# Antibody swaps against RecX

The target is the regulatory protein RecX from the Pseudomonas syringae group.

Target sequence: MQRADIEQALRECGVDWQEKLHELWQRKFAGALPVDARERARQGRFLSYRGYPLDMIGRLLSGRGGDD

Starting antibody Fv, with VH and VL each numbered sequentially: VH: EVQLVESGAEVKKPGASVKVSCKASGYTFLNYALHWVRQAPGQRLEWMGWIHPYFNTTKYSQKFQDRVTITRDTSASTAYMELSSLRSEDTAIYYCARPNYDDDDDDDDGGGELRWYWGQGTLVTVSS VL: QSALTQPASVSGSPGQSITISCTGTSSDIGKYKQVSWFQQHPGKAPKLMLYDASKRPSGVSSRFSGSKSGNTASLTISGLQAEDEADYYCSSFASGSTYVFGGGTKLTVL

Structure prediction before any mutation:
């Protein structure tokens, strides 16, 4: 297995996981960004139980908290 | 209370375009995906697409993807659906809608109770 | 993307039970539990009756129940009442983060 093939597979797995996370979030929460810390924790627990990395979940759910 | 108020009825000729607006109030517009669904008189509901206003991302039904554009104006809390190359079979009521899982439920599946909030509908009539 | 297949009409007498079927594919009903049923009376926007195949929102009678198996979802209405006469639509989440509706079923209560 060549290094280039390994690096491509890792990049593709990362993109695929982000797409799967966004799809799960869209269908389970209807794309609703959490409005407070309680809701963020609730959504975060659900997504974490499905095996998604906490840093991915944090970036998705903190989209509401970005700069204005 | 969640409200979705759509623009008024329109009459168009074949080949023209129409742009329907949906002004949201009673919730944070950026936080929720907003859908467009149409219904011709006496006919089925057809999902056209959704937009997520925060990410400015869209998904479209394969049937409409070549003719529909969904946009938003975040400063006006308003989404728009534009349908081009109109034909008589595009005569329909066009709804905007916002599905959401409202959390009044203590179950552990993370989803809550689903609710759909609908606009009042916009009649678009396409005739020669 | 094809509409989900529903019978064009069903009928029943007051007090009876009826079932409305909704058949899709492995890219929608067969893959996702996010299947909803809407009731629509003439001139009104659709009202959500069931979601996630079998769950009822608050305020929806326990006479409405749902299930799915394979590529087919079902809505069952027990103890039919005159006000149940309406159009019924299923919908499903579908591949590509899209949605699809069924063709609708007219329920007549005789």
């Amino acid at each position: 297995m060549q290094r280039a093939d390994i690096e491509q597979a890792l990049r593709e797995c990362g993109v695929d996981w982000q797409e799967k996370l966004h799809e799960l979030w869209q269908r389970k929460f209807a794309g609703a960004l959490p409005v407070d810390a309680r809701e963020r924790a609730r959504q975060g627990r659900f997504l974490s139980y499905r095996g998604y990395p906490l840093d991915m979940i944090g970036r998705l759910l903190s989209g509401r908290g970005g700069d204005d | 209370e969640v409200q979705l108020v759509e623009s008024g009825a329109e009459v168009k000729k074949p080949g023209a375009s129409v742009k329907v607006s949906c002004k949201a109030s009673g919730y944070t517009f950026l936080n929720y995906a907003l859908h467009w669904v149409r219904q011709a008189p006496g006919q089925r509901l057809e999902w056209m697409g959704w937009i997520h206003p925060y990410f400015n991302t869209t998904k479209y039904s394969q049937k409409f993807q070549d003719r529909v554009t969904i946009t938003r104006d975040t400063s006006a809390s308003t989404a728009y659906m534009e349908l081009s190359s109109l034909r008589s079979e595009d005569t329909a009521i066009y709804y905007c809608a916002r599905p959401n899982y409202d959390d009044d439920d203590d179950d552990d599946d993370g989803g809550g109770e689903l609710r759909w909030y609908w606009g009042q509908g916009t009649l678009v009539t396409v005739s020669s | 993307q094809s509409a989900l297949t529903q019978p064009a009409s069903v009928s029943g007498s007051p007090g009876q039970s009826i079932t409305i079927s909704c058949t899709g594919t492995s890219s929608d009903i067969g893959k996702y539990k996010q299947v909803s049923w809407f009731q629509q009376h003439p001139g009104k926007a659709p009202k959500l009756m069931l979601y996630d195949a079998s769950k009822r929102p608050s305020g929806v009678s326990s006479r409405f129940s749902g299930s799915k198996s394979g590529n087919t979802a079902s809505l069952t209405i027990s103890g039919l009442q005159a006000e149940d006469e309406a159009d019924y639509y299923c919908s499903s989440f579908a591949s590509g983060s899209t949605y699809v509706f069924g063709g609708g079923t007219k329920l007549t209560v005789l």

All structures and binding effects here are model predictions, not experimental measurements.

## Step 1. VH Asn100→Asp

In CDR-H3, Asn100 only grazes RecX Phe29, Ala30 and Ala32. What does a negative charge do here?

Result: The swap is predicted to be advantageous and enters the baseline. Asp100 still brushes both alanines but forms no salt bridge, so the contacts do not explain the gain.

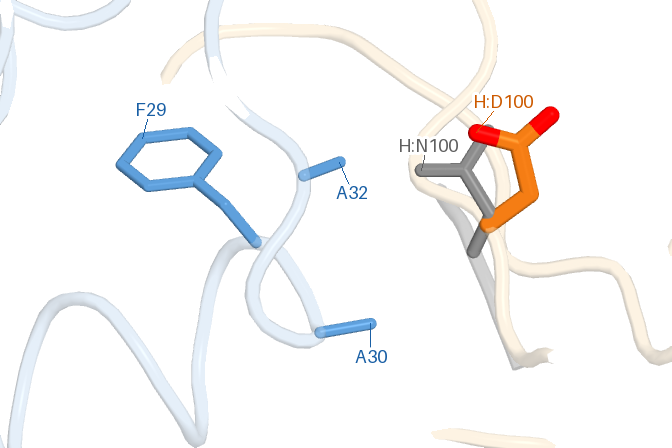
VH Asn100→Asp beside RecX Phe29, Ala30 and Ala32, with the old side chain gray, the new one orange and target residues blue. Here and below, any dashes link polar atoms that lie close in one sampled model; a bond that most other predictions lack is treated as absent in the text.

## Step 2. VH Phe55→Leu, VH Asp102→Asn, VL Tyr99→Gly

Phe55, in CDR-H2, rests against RecX His22, Trp25, Leu33 and Leu60. Asp102 has no lasting contact, and Tyr99 skims RecX Gln26. How do the three swaps fare?

Result: They are computed to be highly unfavorable, and no reliable binding mode emerges. Leucine may underfill the largely hydrophobic patch, but its share of the loss is unknown.

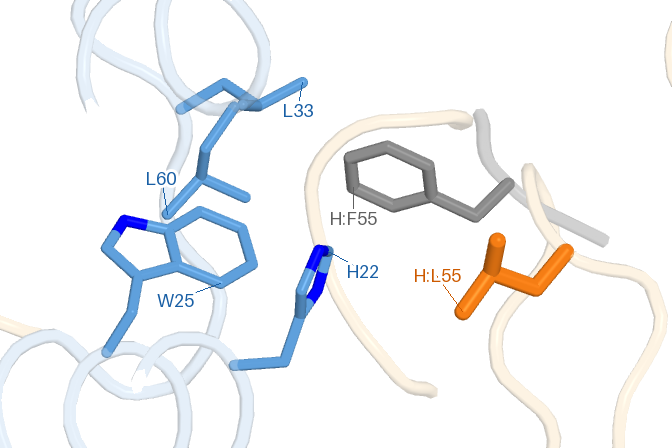
VH Phe55→Leu, overlaid on the baseline pose, with RecX His22, Trp25, Leu33 and Leu60.

## Step 3. VH His52→Phe

His52, in CDR-H2, contacts RecX Trp25, Gly31 and Leu33 and hydrogen-bonds to the Gly31 backbone. Can another ring stand in?

Result: The swap is expected to reduce affinity sharply, and the pose becomes uncertain. Phenylalanine cannot make that hydrogen bond, which probably helps anchor the RecX loop.

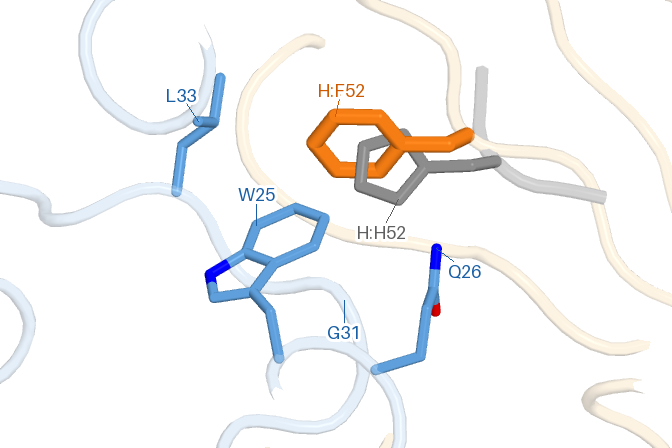
VH His52→Phe with RecX Trp25, Gln26, Gly31 and Leu33.

## Step 4. VH Pro99→Glu

At the base of CDR-H3, Pro99 lies against RecX Ala30. How does a flexible, charged residue compare?

Result: The predicted effect is negative. Glu99 keeps the contact, so the cost may come from losing proline's rigidity or placing a charge beside a nonpolar residue.

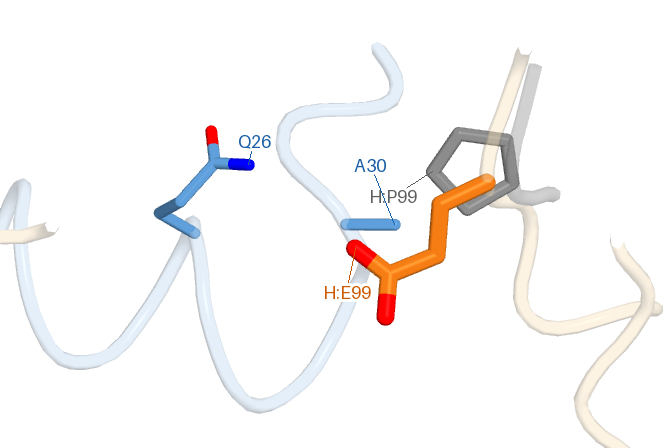
VH Pro99→Glu with RecX Gln26 and Ala30.

## Step 5. VH Leu30→Met, VH Asp103→Tyr, VL Phe93→Ala

Leu30 touches RecX Gly65. Asp103 forms a salt bridge with RecX Arg42 but sits near the like-charged Glu39. Phe93, in CDR-L3, leans on RecX Glu23 and Arg27. What is the combined effect?

Result: The set is predicted to be severely damaging, with no dependable pose. A salt bridge and an aromatic surface disappear together, and either could matter.

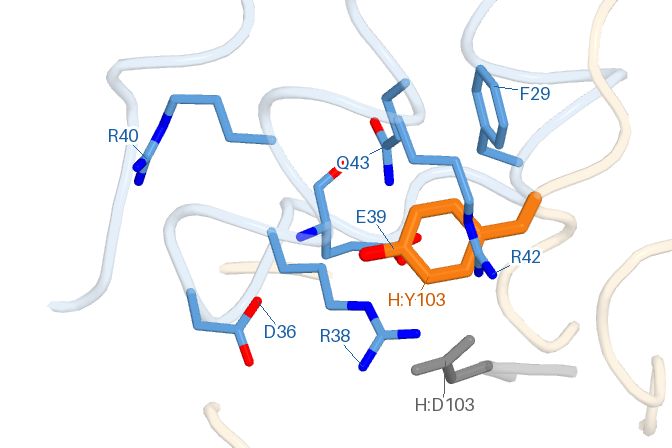
VH Asp103→Tyr, overlaid on the baseline pose, with RecX residues including Arg38, Glu39 and Arg42.

## Step 6. VH Pro53→Thr, VH Phe55→Leu, VL Phe93→Arg

Pro53 has no steady partner. Phe55 covers RecX His22, Trp25, Leu33 and Leu60, while Phe93 meets RecX Glu23 and Arg27. What follows when all three change?

Result: This is expected to be a much weaker binder, and it cannot be placed with confidence. Losing two interface rings is a plausible cause, though the swaps cannot be separated here.

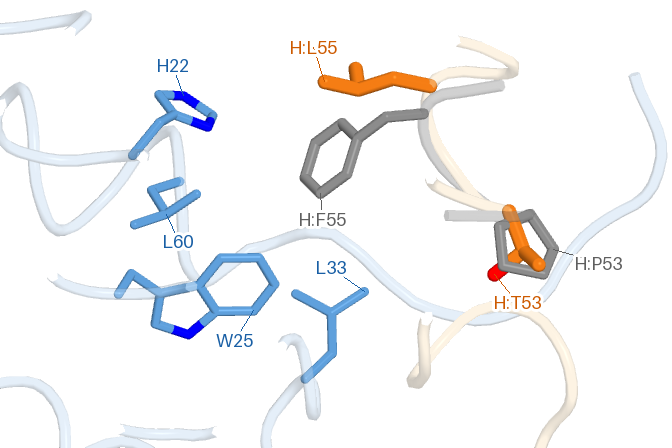
VH Phe55→Leu and Pro53→Thr, overlaid on the baseline pose, with RecX His22, Trp25, Leu33 and Leu60.

## Step 7. VH Tyr101→Phe, VH Gly110→Val, VH Gly112→Lys

Within CDR-H3, Tyr101 packs against RecX Phe29, the Gly110 backbone hydrogen-bonds to RecX Arg42, and Gly112 grazes that arginine. How does the loop respond?

Result: The combination is computed to be strongly unfavorable. Phe101 keeps Phe29 and adds RecX Ala32 and Glu39, but Val110 and Lys112 have no stable contacts, and VH Pro99 leaves RecX Ala30. The loop may need its flexible glycines.

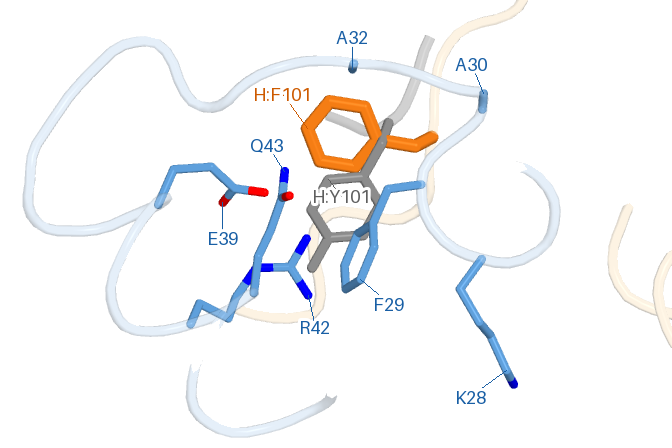
VH Tyr101→Phe with RecX residues including Phe29, Ala32 and Glu39.

## Step 8. VH Leu30→Trp

Leu30, in CDR-H1, touches Gly65 in the RecX tail. What does a larger side chain do?

Result: It is expected to reduce affinity. Trp30 loses Gly65 and only brushes RecX Leu33 and Arg64, suggesting that there is no pocket for the ring.

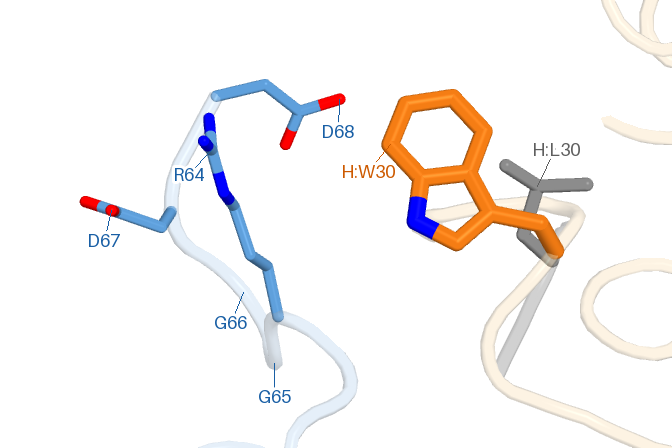
VH Leu30→Trp beside RecX Arg64 through Asp68.

## Step 9. VH Leu114→Phe

Leu114, late in CDR-H3, makes only glancing contact with RecX Ala30. How does an aromatic residue fare?

Result: The predicted effect is strongly negative, and no trustworthy pose remains. So faint a contact hardly explains this, although the ring might crowd the loop.

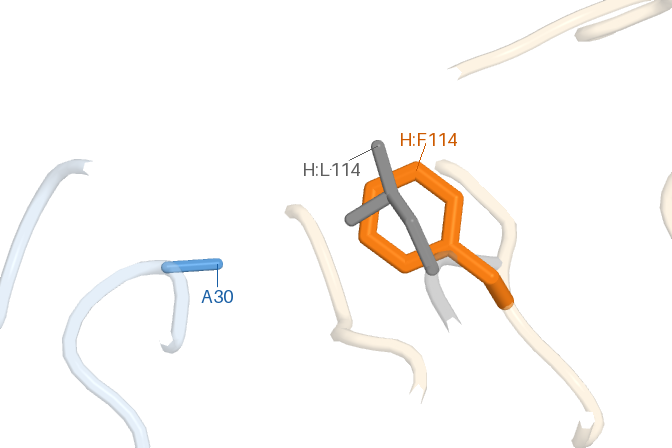
VH Leu114→Phe with RecX Ala30.

## Step 10. VH Asn56→Phe

Asn56, in CDR-H2, has no consistent contact with RecX. What happens with a hydrophobic ring here?

Result: The variant is expected to be a weaker binder, even though Phe56 reaches RecX Asp68. A charged, probably mobile chain end likely offers the ring little.

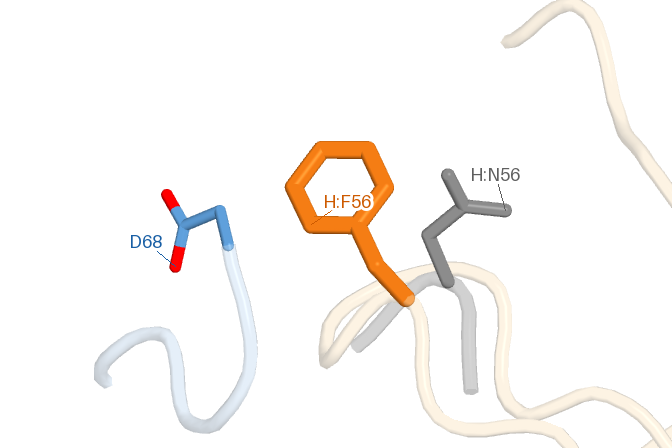
VH Asn56→Phe with RecX Asp68.

## Step 11. VL Phe93→Leu

Phe93 lies against Glu23 and Arg27 on a RecX helix. Is leucine equivalent?

Result: The swap is predicted to be very damaging and leaves the binding mode unresolved. Hydrophobicity alone seems insufficient, perhaps because a flat ring better covers these long side chains.

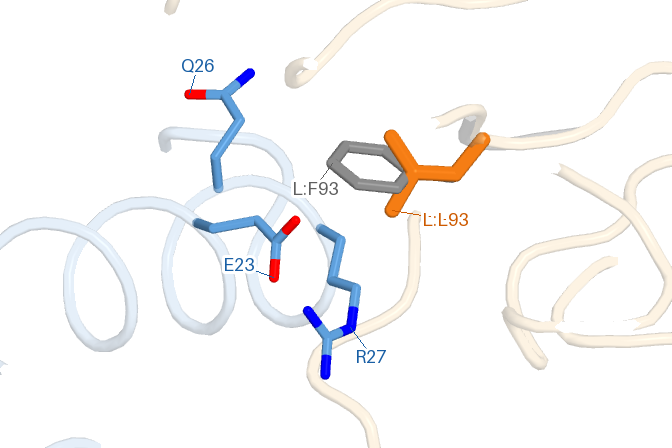
VL Phe93→Leu, overlaid on the baseline pose, with RecX Glu23, Gln26 and Arg27.

## Step 12. VH Ala33→Val, VH His52→Leu, VH Pro53→Val

Ala33 skims RecX Gln26, Ala30 and Gly31. His52 contacts RecX Trp25 and Leu33 and bonds to the Gly31 backbone, while Pro53 has no steady partner. How do three branched side chains fare?

Result: They are expected to reduce affinity greatly, with no convincing pose. As in step 3, the histidine's hydrogen bond is removed, though the valines may also contribute.

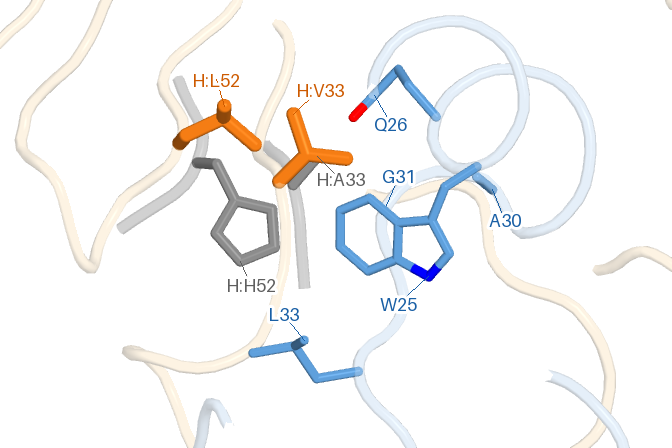
VH His52→Leu and Ala33→Val, overlaid on the baseline pose, with RecX Trp25, Gln26, Ala30, Gly31 and Leu33.

## Step 13. VH Ala33→Met

Ala33, in CDR-H1, scarcely reaches RecX Gln26, Ala30 and Gly31. What does a long, unbranched side chain do?

Result: The swap is computed to be favorable and joins the baseline. Met33 packs against Gln26 and Gly31, probably filling space that alanine leaves empty. VH Asp103 gains a salt bridge with RecX Arg38, while VH His52 loses its packing against Gly31 and VH Phe55 leaves RecX His22.

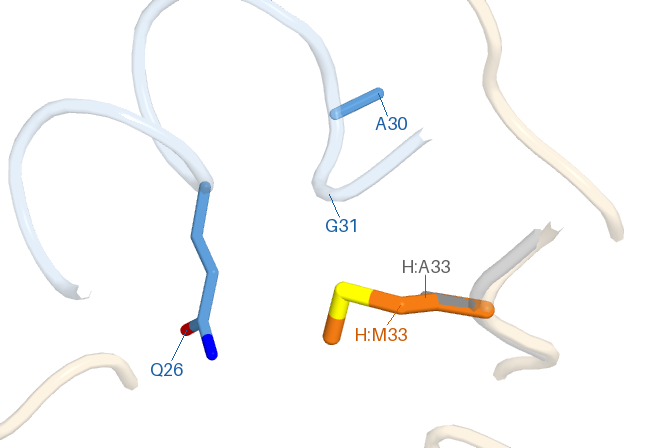
VH Ala33→Met with RecX Gln26, Ala30 and Gly31.

## Step 14. VH Gly111→Ala

Gly111, in CDR-H3, lightly touches RecX Lys28, Phe29 and Arg42. Does a methyl group matter?

Result: It is predicted to be tolerated, with little change, and the baseline keeps glycine. Ala111 still grazes Lys28 and Arg42, apparently adding nothing useful.

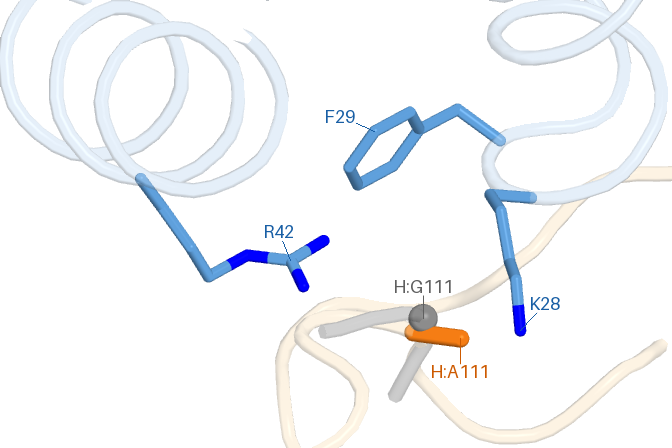
VH Gly111→Ala with RecX Lys28, Phe29 and Arg42.

## Step 15. VH Phe55→Thr

In the current baseline, Phe55 rests on RecX Trp25. How does a small polar residue compare?

Result: A much weaker binder is expected. The pose shifts, and Thr55 merely brushes RecX Gly63 and Gly65. VH Tyr101 loses RecX Lys28, and VH Asp103 loses its salt bridges to RecX Arg38 and Arg42. The ring on Trp25 probably steadies the whole interface.

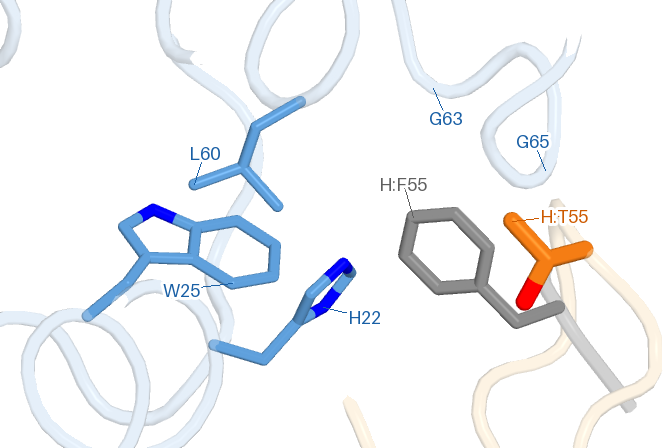
VH Phe55→Thr with RecX His22, Trp25, Leu60, Gly63 and Gly65.

## Step 16. VH Leu114→Ser, VL Gln34→Asn, VL Tyr99→His

Leu114 now has no steady contact. Gln34, in CDR-L1, lies against RecX Arg27, and Tyr99, in CDR-L3, skims RecX Gln26. What do three smaller residues do?

Result: The predicted effect is positive, and all three enter the baseline. Asn34 keeps the Arg27 contact and adds a hydrogen bond to its backbone. Ser114 has no lasting partner, and His99 still skims Gln26.

Elsewhere, VH Phe55 regains RecX Leu60, and VH Tyr101 trades RecX Lys28 for Ala32 and a hydrogen bond to Glu39. VH Trp50 leaves RecX Gln26, and VH Asp103 loses its bridge to RecX Arg38. The new hydrogen bonds may help, but no single swap can be credited.

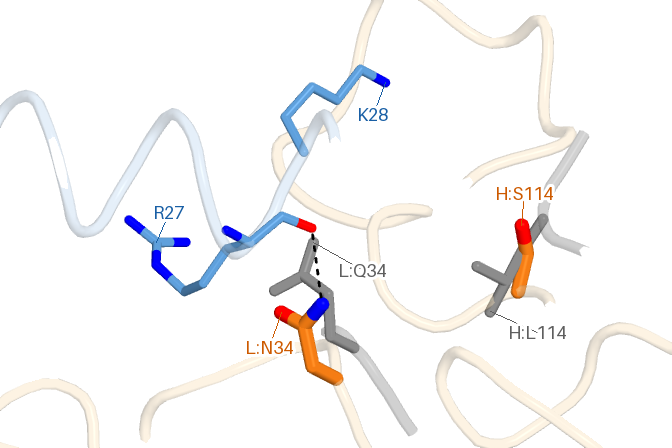
VL Gln34→Asn and VH Leu114→Ser with RecX Arg27 and Lys28.

## Step 17. VH Tyr54→Asp

Tyr54, in CDR-H2, contacts RecX Leu33, Gly63 and Arg64. What does a carboxylate do near that arginine?

Result: The swap is computed to be very unfavorable, leaving the pose in doubt. Any attraction to Arg64 seems unable to replace the ring's broad packing.

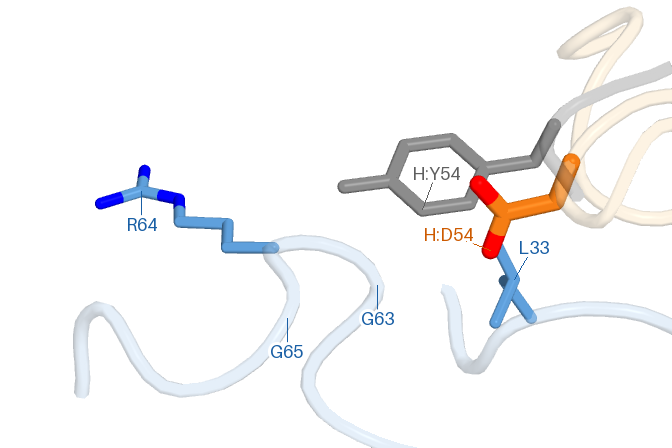
VH Tyr54→Asp, overlaid on the baseline pose, with RecX Leu33, Gly63, Arg64 and Gly65.

## Step 18. VL Phe93→Arg

Phe93 now spans RecX Glu23, Gln26 and Arg27. How does a positive charge fare near the glutamate?

Result: It is predicted to be severely damaging, with no reliable pose. Repulsion from Arg27 is possible, but neutral leucine also fares badly, so the missing ring is the likelier common cause.

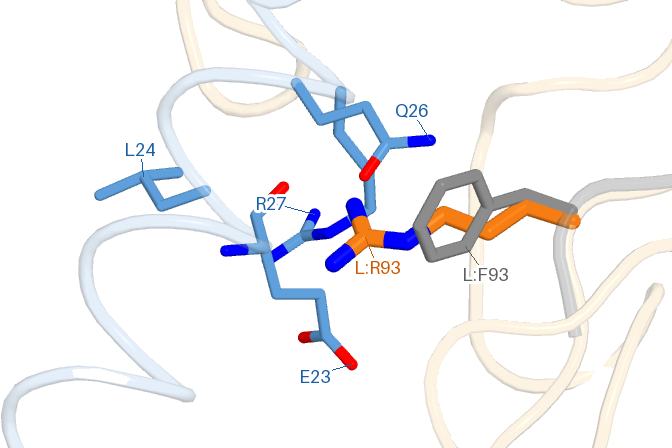
VL Phe93→Arg, overlaid on the baseline pose, with RecX Glu23, Leu24, Gln26 and Arg27.

## What RecX wants from a binder

The best design is the baseline from step 16, carrying VH Ala33→Met, Asn100→Asp and Leu114→Ser with VL Gln34→Asn and Tyr99→His. It is expected to be a far stronger binder than the start, and its interface is modelled with confidence.

Final sequences: VH: EVQLVESGAEVKKPGASVKVSCKASGYTFLNYMLHWVRQAPGQRLEWMGWIHPYFNTTKYSQKFQDRVTITRDTSASTAYMELSSLRSEDTAIYYCARPDYDDDDDDDDGGGESRWYWGQGTLVTVSS VL: QSALTQPASVSGSPGQSITISCTGTSSDIGKYKNVSWFQQHPGKAPKLMLYDASKRPSGVSSRFSGSKSGNTASLTISGLQAEDEADYYCSSFASGSTHVFGGGTKLTVL

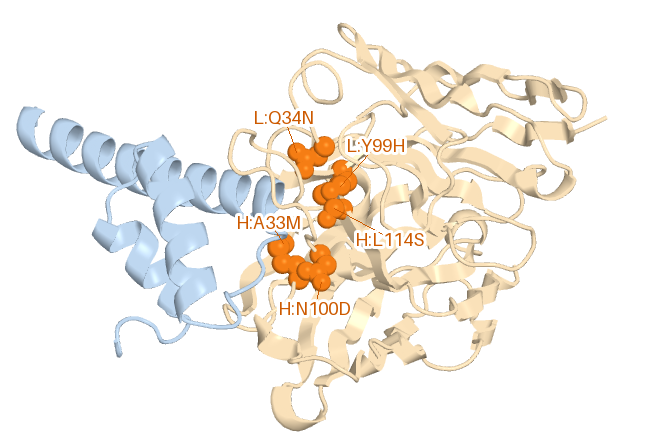
The final complex, with RecX pale blue, the antibody pale orange and side chains that differ from the start as orange spheres.

The predictions favor aromatic rings at three positions: VH Phe55 on RecX Trp25 and Leu60, VH Tyr54 on RecX Leu33, Gly63 and Arg64, and VL Phe93 on RecX Glu23, Gln26 and Arg27. They also favor the long, flexible VH Met33 against RecX His22, Gln26 and Gly31.

Polar groups that meet the target's backbone appear to suit it too. VH His52 bonds to RecX Gly31, VL Asn34 to RecX Arg27, and the VH Asn31 backbone to RecX Leu33.

In the final model, an acidic, glycine-rich CDR-H3 complements basic target residues. VH Asp106, Asp108 and Asp109 pair with RecX Arg42, Lys28 and Arg50 respectively, although no step tests these aspartates. VH Tyr101 covers RecX Phe29 and hydrogen-bonds to Glu39 and Gln43.

The predictions argue against replacing the three anchoring rings, making VH His52 nonpolar, putting glutamate in place of VH Pro99, or adding bulky aromatics at VH positions 30, 56 and 114.